Interviewer: An arginine on one helix of our target meets both the backbone and an aromatic ring of an antibody Fv. The target is large ribosomal subunit protein uL18 from the Patescibacteria group.

Its sequence is: MIHQVTIKQRRSKRVARIRAALVGSVRRPRLAIFRSHRSLYGQLIDDEKQITIGSVKTGGTNTASGSALGTSIIDLCRKKKIKQLIFDRGGYKYHGVIKQVADTVREGGIIV

The starting Fv is: VH: EVTLKESGPALVKPTQTLTLTCTFSGFSLATDSGSVGWIRQPPGKALEWLANILLTNLKFYNPSLKNRLTISKDTSKNQVVLTMTNMDPVDTATYYCARRREGYFDVWGQGTMVTVSS VL: DIQMTQSPSSLSASVGDRVTITCLASEDIYKRLAWYQQKPGKAPKLLIYAADKLQSGVPSRFSGSGSGTDYTLTISSLQPEDFATYYCQQYFGDSSTFGGGTKVEIK

Backbone model:
């Protein structure tokens, strides 16, 4: 009988490998991106203190929603005086909406 | 071809408010990504950054001048406006607007000379 | 606020010389540094961004280098059209600071 890893299990393994290599701090938080059926989410995480500095959400999952999420991330970073982030694509490929989030954040002057 | 042009008064009296307008051609504030900054240069002196306005409408000001500066944009006119209050002769300079990319300025206007004197 | 110290304030050089201009930042700016050329009566022109990336249309004799707090603009073989004033600019975060400028004059 052939053992098959589910799509959720494969994504979970990929996320675990990425997180092992990426450690956020208060000065350079980890920006974790999640995509649900209807929404995009971003969290700024201080892995050293094991806290979420802040989180943002936007409705929709298209490119315009990626720009809106990026704008909310810039605003959150400005309020928290954060100038640098470690980008964690959350196991998603770096193109399309995920790339749009990062590009928008860079236009805000934040190192990603 | 992207171009920017500054407009406003050439002469301002001390204590008056300066209003400068930056008008864009070949670039749309409504549909294109990008940000705009204002920079000034007193005669024979170095460049000094004044303010930025981002596509996201976030605004950043030089801390030494923050209480005197207001930046805004009018996407329907493809313009960015800078207002600077309580002008003084030391504010005499050429004022530039420029297109901002991630913090640096890749396209500059020709500049407009503003003299502050009685 | 991040301060930029640019040196020298002026230099004299001949056509064909190698010219080096330095900018020191008061803290790490993570290669968020640009270089501009300005000729008398003209607006500045972008040469280098991200410390070492050449802007489109800029001659390859211009190069940038550096990291941390120390940054350098190099002109490998000075040409007659390169006599100008040069400025660095840090753009790390939500503010910006220009260096004091370096005037490059004909010897």
């Amino acid at each position: 009988m052939i053992h098959q890893v589910t799509i959720k299990q494969r994504r979970s393994k990929r996320v675990a490998r990425i997180r092992a290599a990426l450690v956020g701090s208060v000065r350079r938080p980890r920006l974790a991106i999640f995509r649900s059926h209807r929404s995009l989410y971003g969290q700024l995480i201080d892995d050293e203190k094991q806290i979420t500095i802040g989180s943002v959400k936007t409705g929709g999952t298209n490119t315009a929603s990626g720009s809106a999420l990026g704008t909310s991330i810039i605003d959150l970073c400005r309020k928290k005086k954060i100038k640098q982030l470690i980008f964690d694509r959350g196991g998603y490929k770096y193109h399309g909406v995920i790339k749009q989030v990062a590009d928008t954040v860079r236009e805000g002057g934040i190192i990603v | 071809e992207v171009t920017l042009k500054e407009s406003g008064p050439a002469l301002v009296k001390p204590t008056q408010t300066l209003t400068l307008t930056c008008t864009f051609s070949g670039f749309s504030l409504a549909t294109d990504s990008g940000s705009v900054g204002w920079i000034r240069q007193p005669p024979g002196k170095a460049l000094e950054w004044l303010a930025n306005i981002l596509l996201t409408n976030l605004k950043f000001y030089n801390p030494s001048l923050k209480n005197r500066l207001t930046i805004s944009k009018d996407t329907s006119k493809n313009q960015v406006v800078l207002t600077m209050t309580n002008m003084d002769p030391v504010d005499t300079a050429t004022y530039y607007c420029a297109r901002r990319r991630e913090g640096y300025f890749d396209v500059w206007g020709q500049g407009t000379m503003v003299t502050v004197s009685s | 606020d991040i301060q930029m110290t640019q040196s020298p304030s002026s230099l004299s050089a001949s056509v064909g010389d190698r010219v080096t201009i330095t900018c020191l930042a008061s803290e790490d700016i993570y290669k968020r540094l640009a270089w501009y050329q300005q000729k008398p009566g003209k607006a500045p022109k972008l040469l280098i961004y991200a410390a070492d990336k050449l802007q489109s249309g800029v001659p390859s004799r211009f190069s940038g280098s550096g990291s941390g707090t120390d940054y350098t603009l190099t002109i490998s073989s000075l040409q007659p059209e390169d006599f100008a004033t040069y400025y660095c600019q840090q753009y790390f975060g939500d503010s910006s600071t220009f260096g004091g400028g370096t005037k490059v004059e004909i010897k």

How are the variants judged?

Designer: Every structure and outcome is computed, with nothing measured in a lab. Each variant makes one swap in the template, meaning the best design so far. Numbering runs sequentially along each chain, without an antibody scheme, and that arginine is target R78.

Interviewer: Does heavy-chain S33→N, in CDR-H1, improve, impair or maintain binding?

Designer: It is predicted to improve it. Serine has no steady contact with the target, whereas asparagine hydrogen-bonds to Q100 on a target helix. The longer side chain probably helps by reaching across the gap. This variant becomes the template.

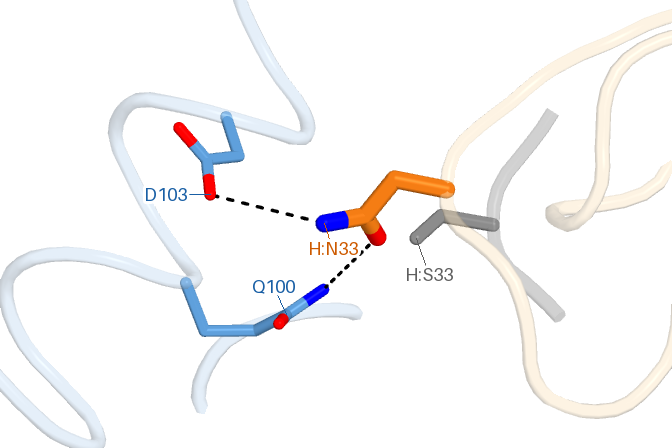
Heavy-chain S33→N near target Q100 and D103, with the old binder laid onto the new pose, the old side chain gray, the new one orange and target residues blue. Dashes in these pictures mark polar contacts in a single prediction; only those that persist from model to model count as bonds in the text.

Interviewer: How would you characterise light-chain D94→F, in CDR-L3?

Designer: Very favourable: predicted binding improves greatly. Aspartate forms a salt bridge with target R78. Phenylalanine gives that up and lies against target C77, R78, I82 and I110, while heavy-chain F60 loses touch with target G108. Cysteine, two isoleucines and the arginine's hydrocarbon stem make a largely nonpolar patch, and covering it seems worth much more than the charge pair. The swap is carried forward.

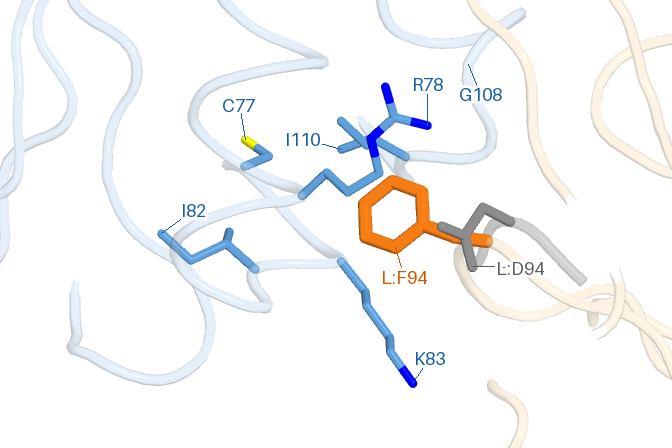
Light-chain D94→F among target C77, R78, I82 and I110.

Interviewer: What does heavy-chain L55→F, in CDR-H2, do to binding?

Designer: It boosts predicted binding. Leucine makes no lasting contact, but phenylalanine rests against T104 and E107 on a target helix. The larger ring plausibly covers surface that leucine cannot reach. It joins the two earlier swaps in the template.

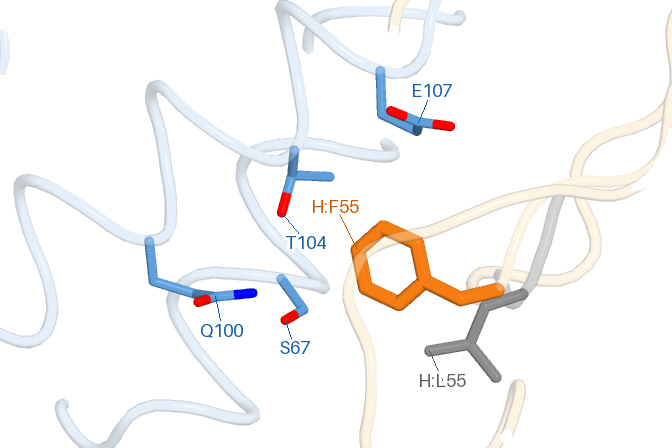
Heavy-chain L55→F with target S67, Q100, T104 and E107.

Interviewer: Does light-chain F92→Y, in CDR-L3, damage binding?

Designer: It doesn't; modelled binding is stable. Both rings sit against target loop residues K83, Q84 and I111, and tyrosine adds a hydrogen bond to that glutamine. Such a bond may merely replace one with water. The template keeps phenylalanine.

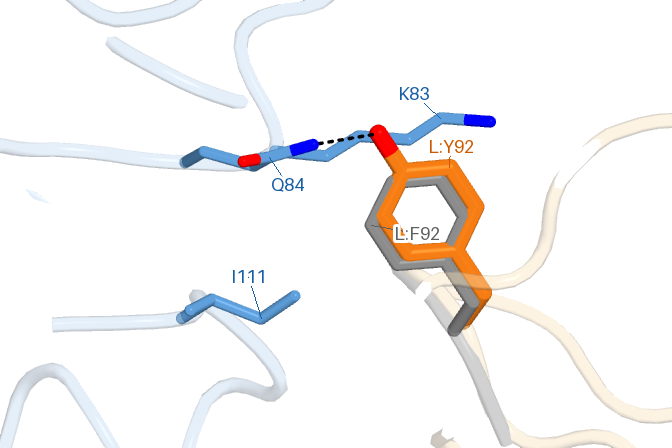
Light-chain F92→Y beside target K83, Q84 and I111.

Interviewer: Is light-chain F94→Y an improvement or a regression?

Designer: Neither; it is predicted to perform on par. In the current template, phenylalanine touches target C77, R78 and I110. Tyrosine keeps the latter two, loses the cysteine and hydrogen-bonds to the backbone of target I82. Either ring appears to suit this patch, and phenylalanine stays.

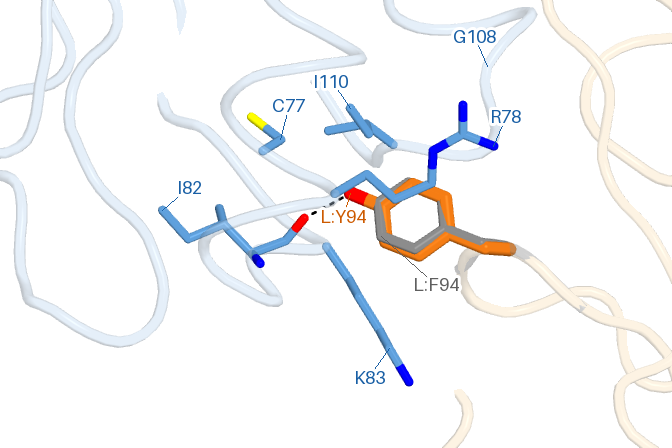
Light-chain F94→Y among target C77, R78, I82 and I110.

Interviewer: What is your estimate for heavy-chain F60→E, in CDR-H2?

Designer: It is expected to impair binding. Phenylalanine lies along target R78, and glutamate keeps that contact while adding a salt bridge. But the arrangement around target E107 changes. Heavy-chain S35 loses its hydrogen bonds to it, heavy-chain L54 shifts from it to target G108, and heavy-chain E102 presses a like charge against it. Those changes, or the loss of the ring itself, may outweigh the new bridge. The swap is dropped.

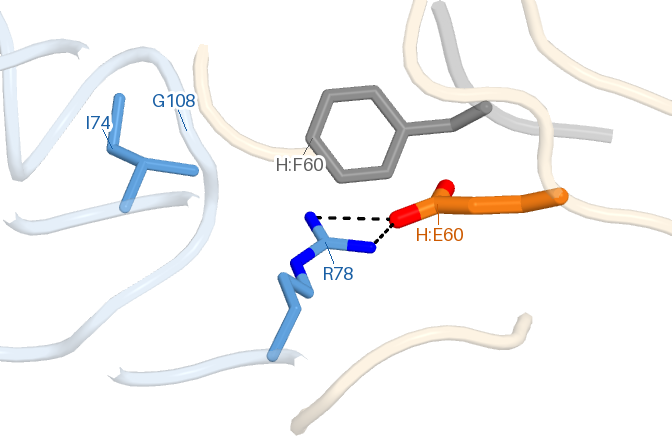
Heavy-chain F60→E with target I74, R78 and G108.

Interviewer: Characterise the effect of light-chain Y30→L, in CDR-L1.

Designer: Neutral: computed binding is about the same. Leucine touches target Q84 and I111 just as tyrosine does, so this spot seems not to need a ring. The template retains tyrosine.

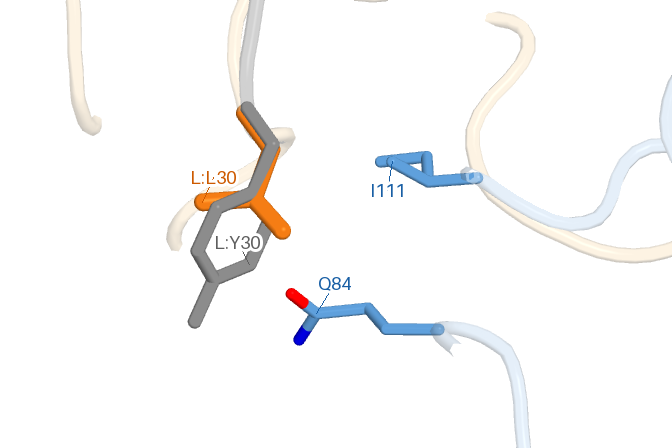
Light-chain Y30→L beside target Q84 and I111.

Interviewer: How does heavy-chain L58→I, in CDR-H2, change binding?

Designer: It leaves predicted binding as is. Both isomers lean on T71 and I74 of a target helix, presumably offering similar nonpolar surface. Elsewhere, heavy-chain F60 picks up target G108 and light-chain F94 picks up target K83, with no evident benefit. Leucine remains.

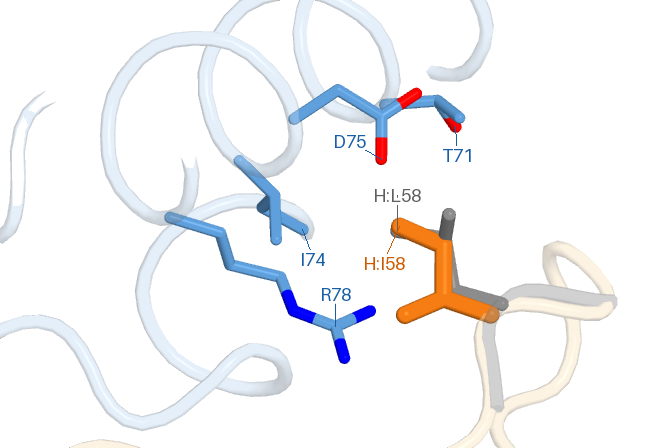
Heavy-chain L58→I facing target T71, I74, D75 and R78.

Interviewer: Does heavy-chain L58→Y harm binding?

Designer: No, binding is predicted to hold steady. Tyrosine keeps leucine's contacts and extends to target D75 and R78, hydrogen-bonding to both. Heavy-chain T56 also gains a hydrogen bond to target T71, and heavy-chain F60 meets target G108. The contacts don't explain why all this brings no gain. The template is unchanged.

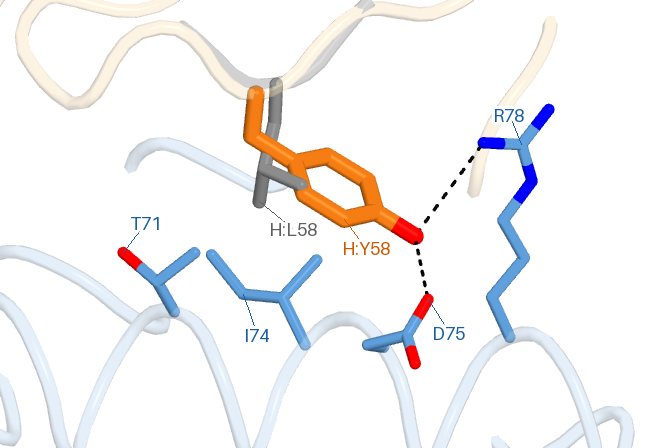
Heavy-chain L58→Y facing target T71, I74, D75 and R78.

Interviewer: Is heavy-chain R100→N, in CDR-H3, a step forward or back?

Designer: Neither; the prediction puts it level with the template. Arginine forms a salt bridge with target E107 and hydrogen-bonds to its backbone, whereas asparagine only grazes it. Heavy-chain S35 also loses its bonds to that glutamate, and heavy-chain E102 brings a like charge near it. Heavy-chain T56 leaves target T71, while heavy-chain F60 gains target G108.

The contacts don't account for this tolerance. They do suggest that the similar disturbance with heavy-chain F60→E is not enough to explain that variant's decline. Arginine is kept.

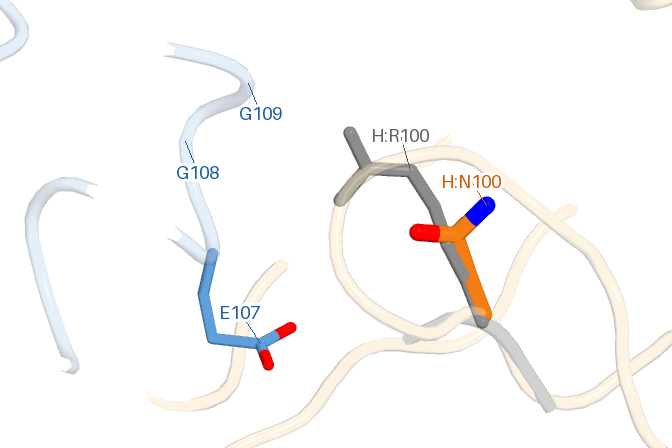
Heavy-chain R100→N near target E107, G108 and G109.

Interviewer: Would light-chain Y30→N improve, impair or maintain binding?

Designer: It is expected to maintain it. Asparagine still touches target I111 and trades packing against target Q84 for a hydrogen bond. Light-chain F92 loses contact with that glutamine, as heavy-chain T56 does with target T71. The position appears to accept aromatic, aliphatic and polar side chains alike. Tyrosine stays.

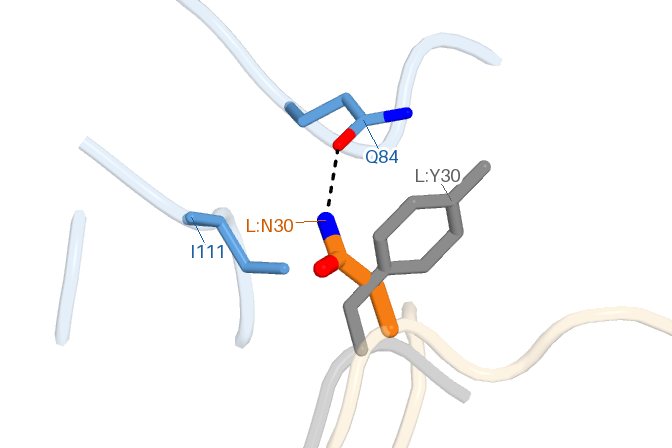
Light-chain Y30→N beside target Q84 and I111.

Interviewer: How would you describe the effect of light-chain G93→W, in CDR-L3?

Designer: Unfavourable: modelled binding suffers. Glycine makes a backbone-to-backbone hydrogen bond with target G109. Tryptophan preserves it, reaches target K81 and K83, and bonds to the backbone of target I82. However, light-chain F92 loses target Q84, and light-chain F94 loses target C77. Other variants lose each contact separately without harm, so the cause may be their joint loss, or strain in a loop that suits flexible glycine. The swap is not kept.

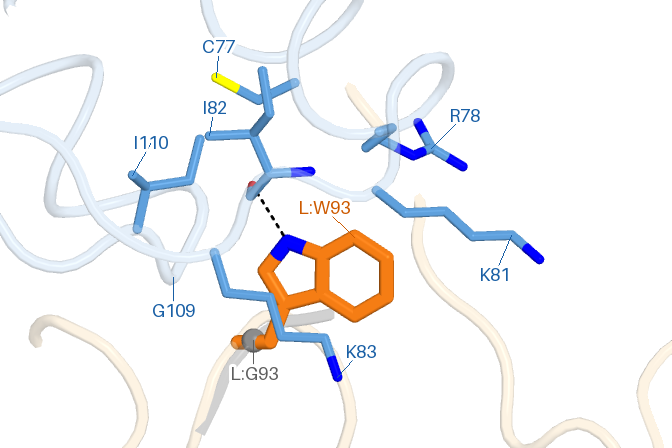
Light-chain G93→W with target C77, K81, I82, K83 and G109.

Interviewer: Briefly, what does heavy-chain E102→N, in CDR-H3, do?

Designer: It leaves computed binding about where it is. Both residues lie against target R106 and hydrogen-bond through their backbone to target E107. Asparagine adds a bond to that glutamate's backbone. The binder's negative charge seems dispensable here, but the template stays as it is.

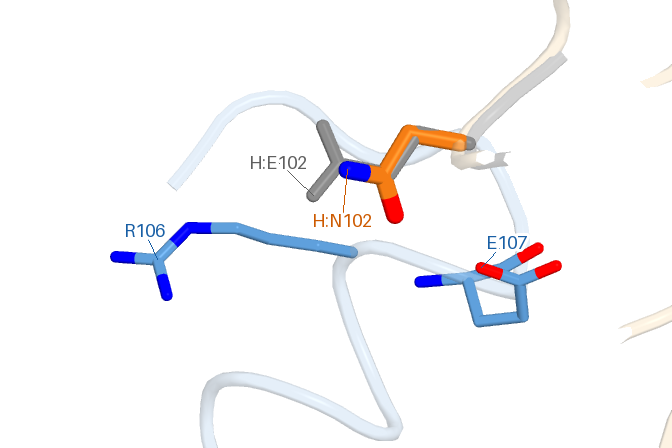
Heavy-chain E102→N next to target R106 and E107.

Interviewer: Does heavy-chain F60→Y damage binding?

Designer: It doesn't; predicted binding is stable. Tyrosine stays against target R78, and also touches target G108 and hydrogen-bonds to its backbone. Light-chain F94 gains target K83. Since tyrosine matches phenylalanine while glutamate falls short, I infer that a ring suits this side of the arginine. Phenylalanine is retained.

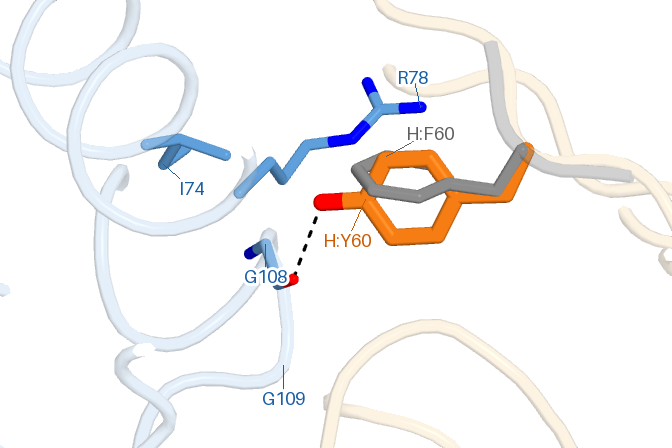
Heavy-chain F60→Y with target I74, R78, G108 and G109.

Interviewer: Is heavy-chain N33→L an improvement or a regression?

Designer: Neither; it is modelled as on par. The hydrogen bond to target Q100 gives way to packing against target D103. Asparagine's advantage over serine may therefore come from reaching this helix at all, by either kind of contact. Asparagine stays.

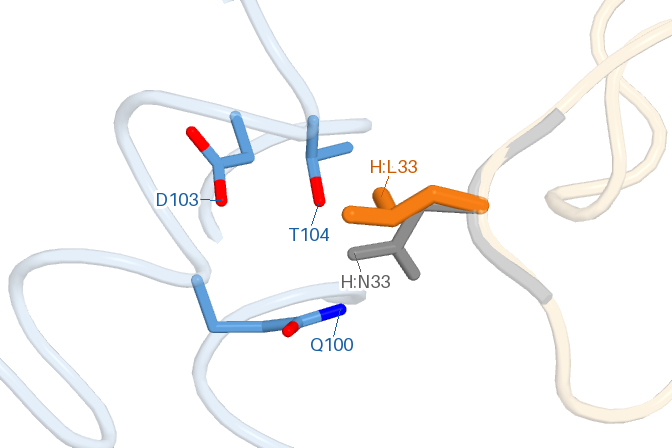
Heavy-chain N33→L near target Q100, D103 and T104.

Interviewer: Which design comes out best overall?

Designer: The one carrying heavy-chain S33→N, light-chain D94→F and heavy-chain L55→F. Its predicted binding is far better than the starting design's, and its interface is modelled with confidence.

Its sequence is: VH: EVTLKESGPALVKPTQTLTLTCTFSGFSLATDNGSVGWIRQPPGKALEWLANILFTNLKFYNPSLKNRLTISKDTSKNQVVLTMTNMDPVDTATYYCARRREGYFDVWGQGTMVTVSS VL: DIQMTQSPSSLSASVGDRVTITCLASEDIYKRLAWYQQKPGKAPKLLIYAADKLQSGVPSRFSGSGSGTDYTLTISSLQPEDFATYYCQQYFGFSSTFGGGTKVEIK

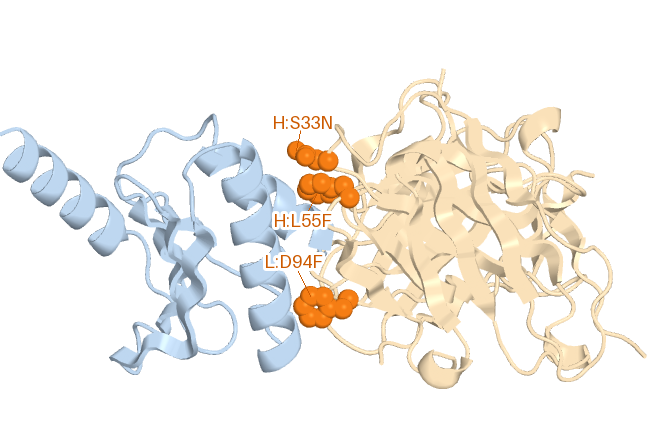
The whole final complex, with the target pale blue, the binder pale orange and the side chains that differ from the start as orange spheres.

Interviewer: So what does this target want from a binder?

Designer: Above all, the predictions favour an aromatic ring at light-chain 94, over the nonpolar patch around target R78 and I110. They also favour a ring at heavy-chain 60 against that arginine, phenylalanine at heavy-chain 55 against target T104 and E107, and a side chain at heavy-chain 33 long enough to reach target Q100 or D103.

Heavy-chain S35 and R100 supply polar contacts to target E107, though the arginine can give way to asparagine. Light-chain 30 and 92 and heavy-chain 58 and 102 also line the interface and tolerate the alternatives tried, with no predicted reward for extra hydrogen bonds.

The predictions argue against tryptophan in place of the glycine at light-chain 93. They also argue against acidic side chains at light-chain 94 and heavy-chain 60: at both, a ring lying against target R78 fares better than a salt bridge to it.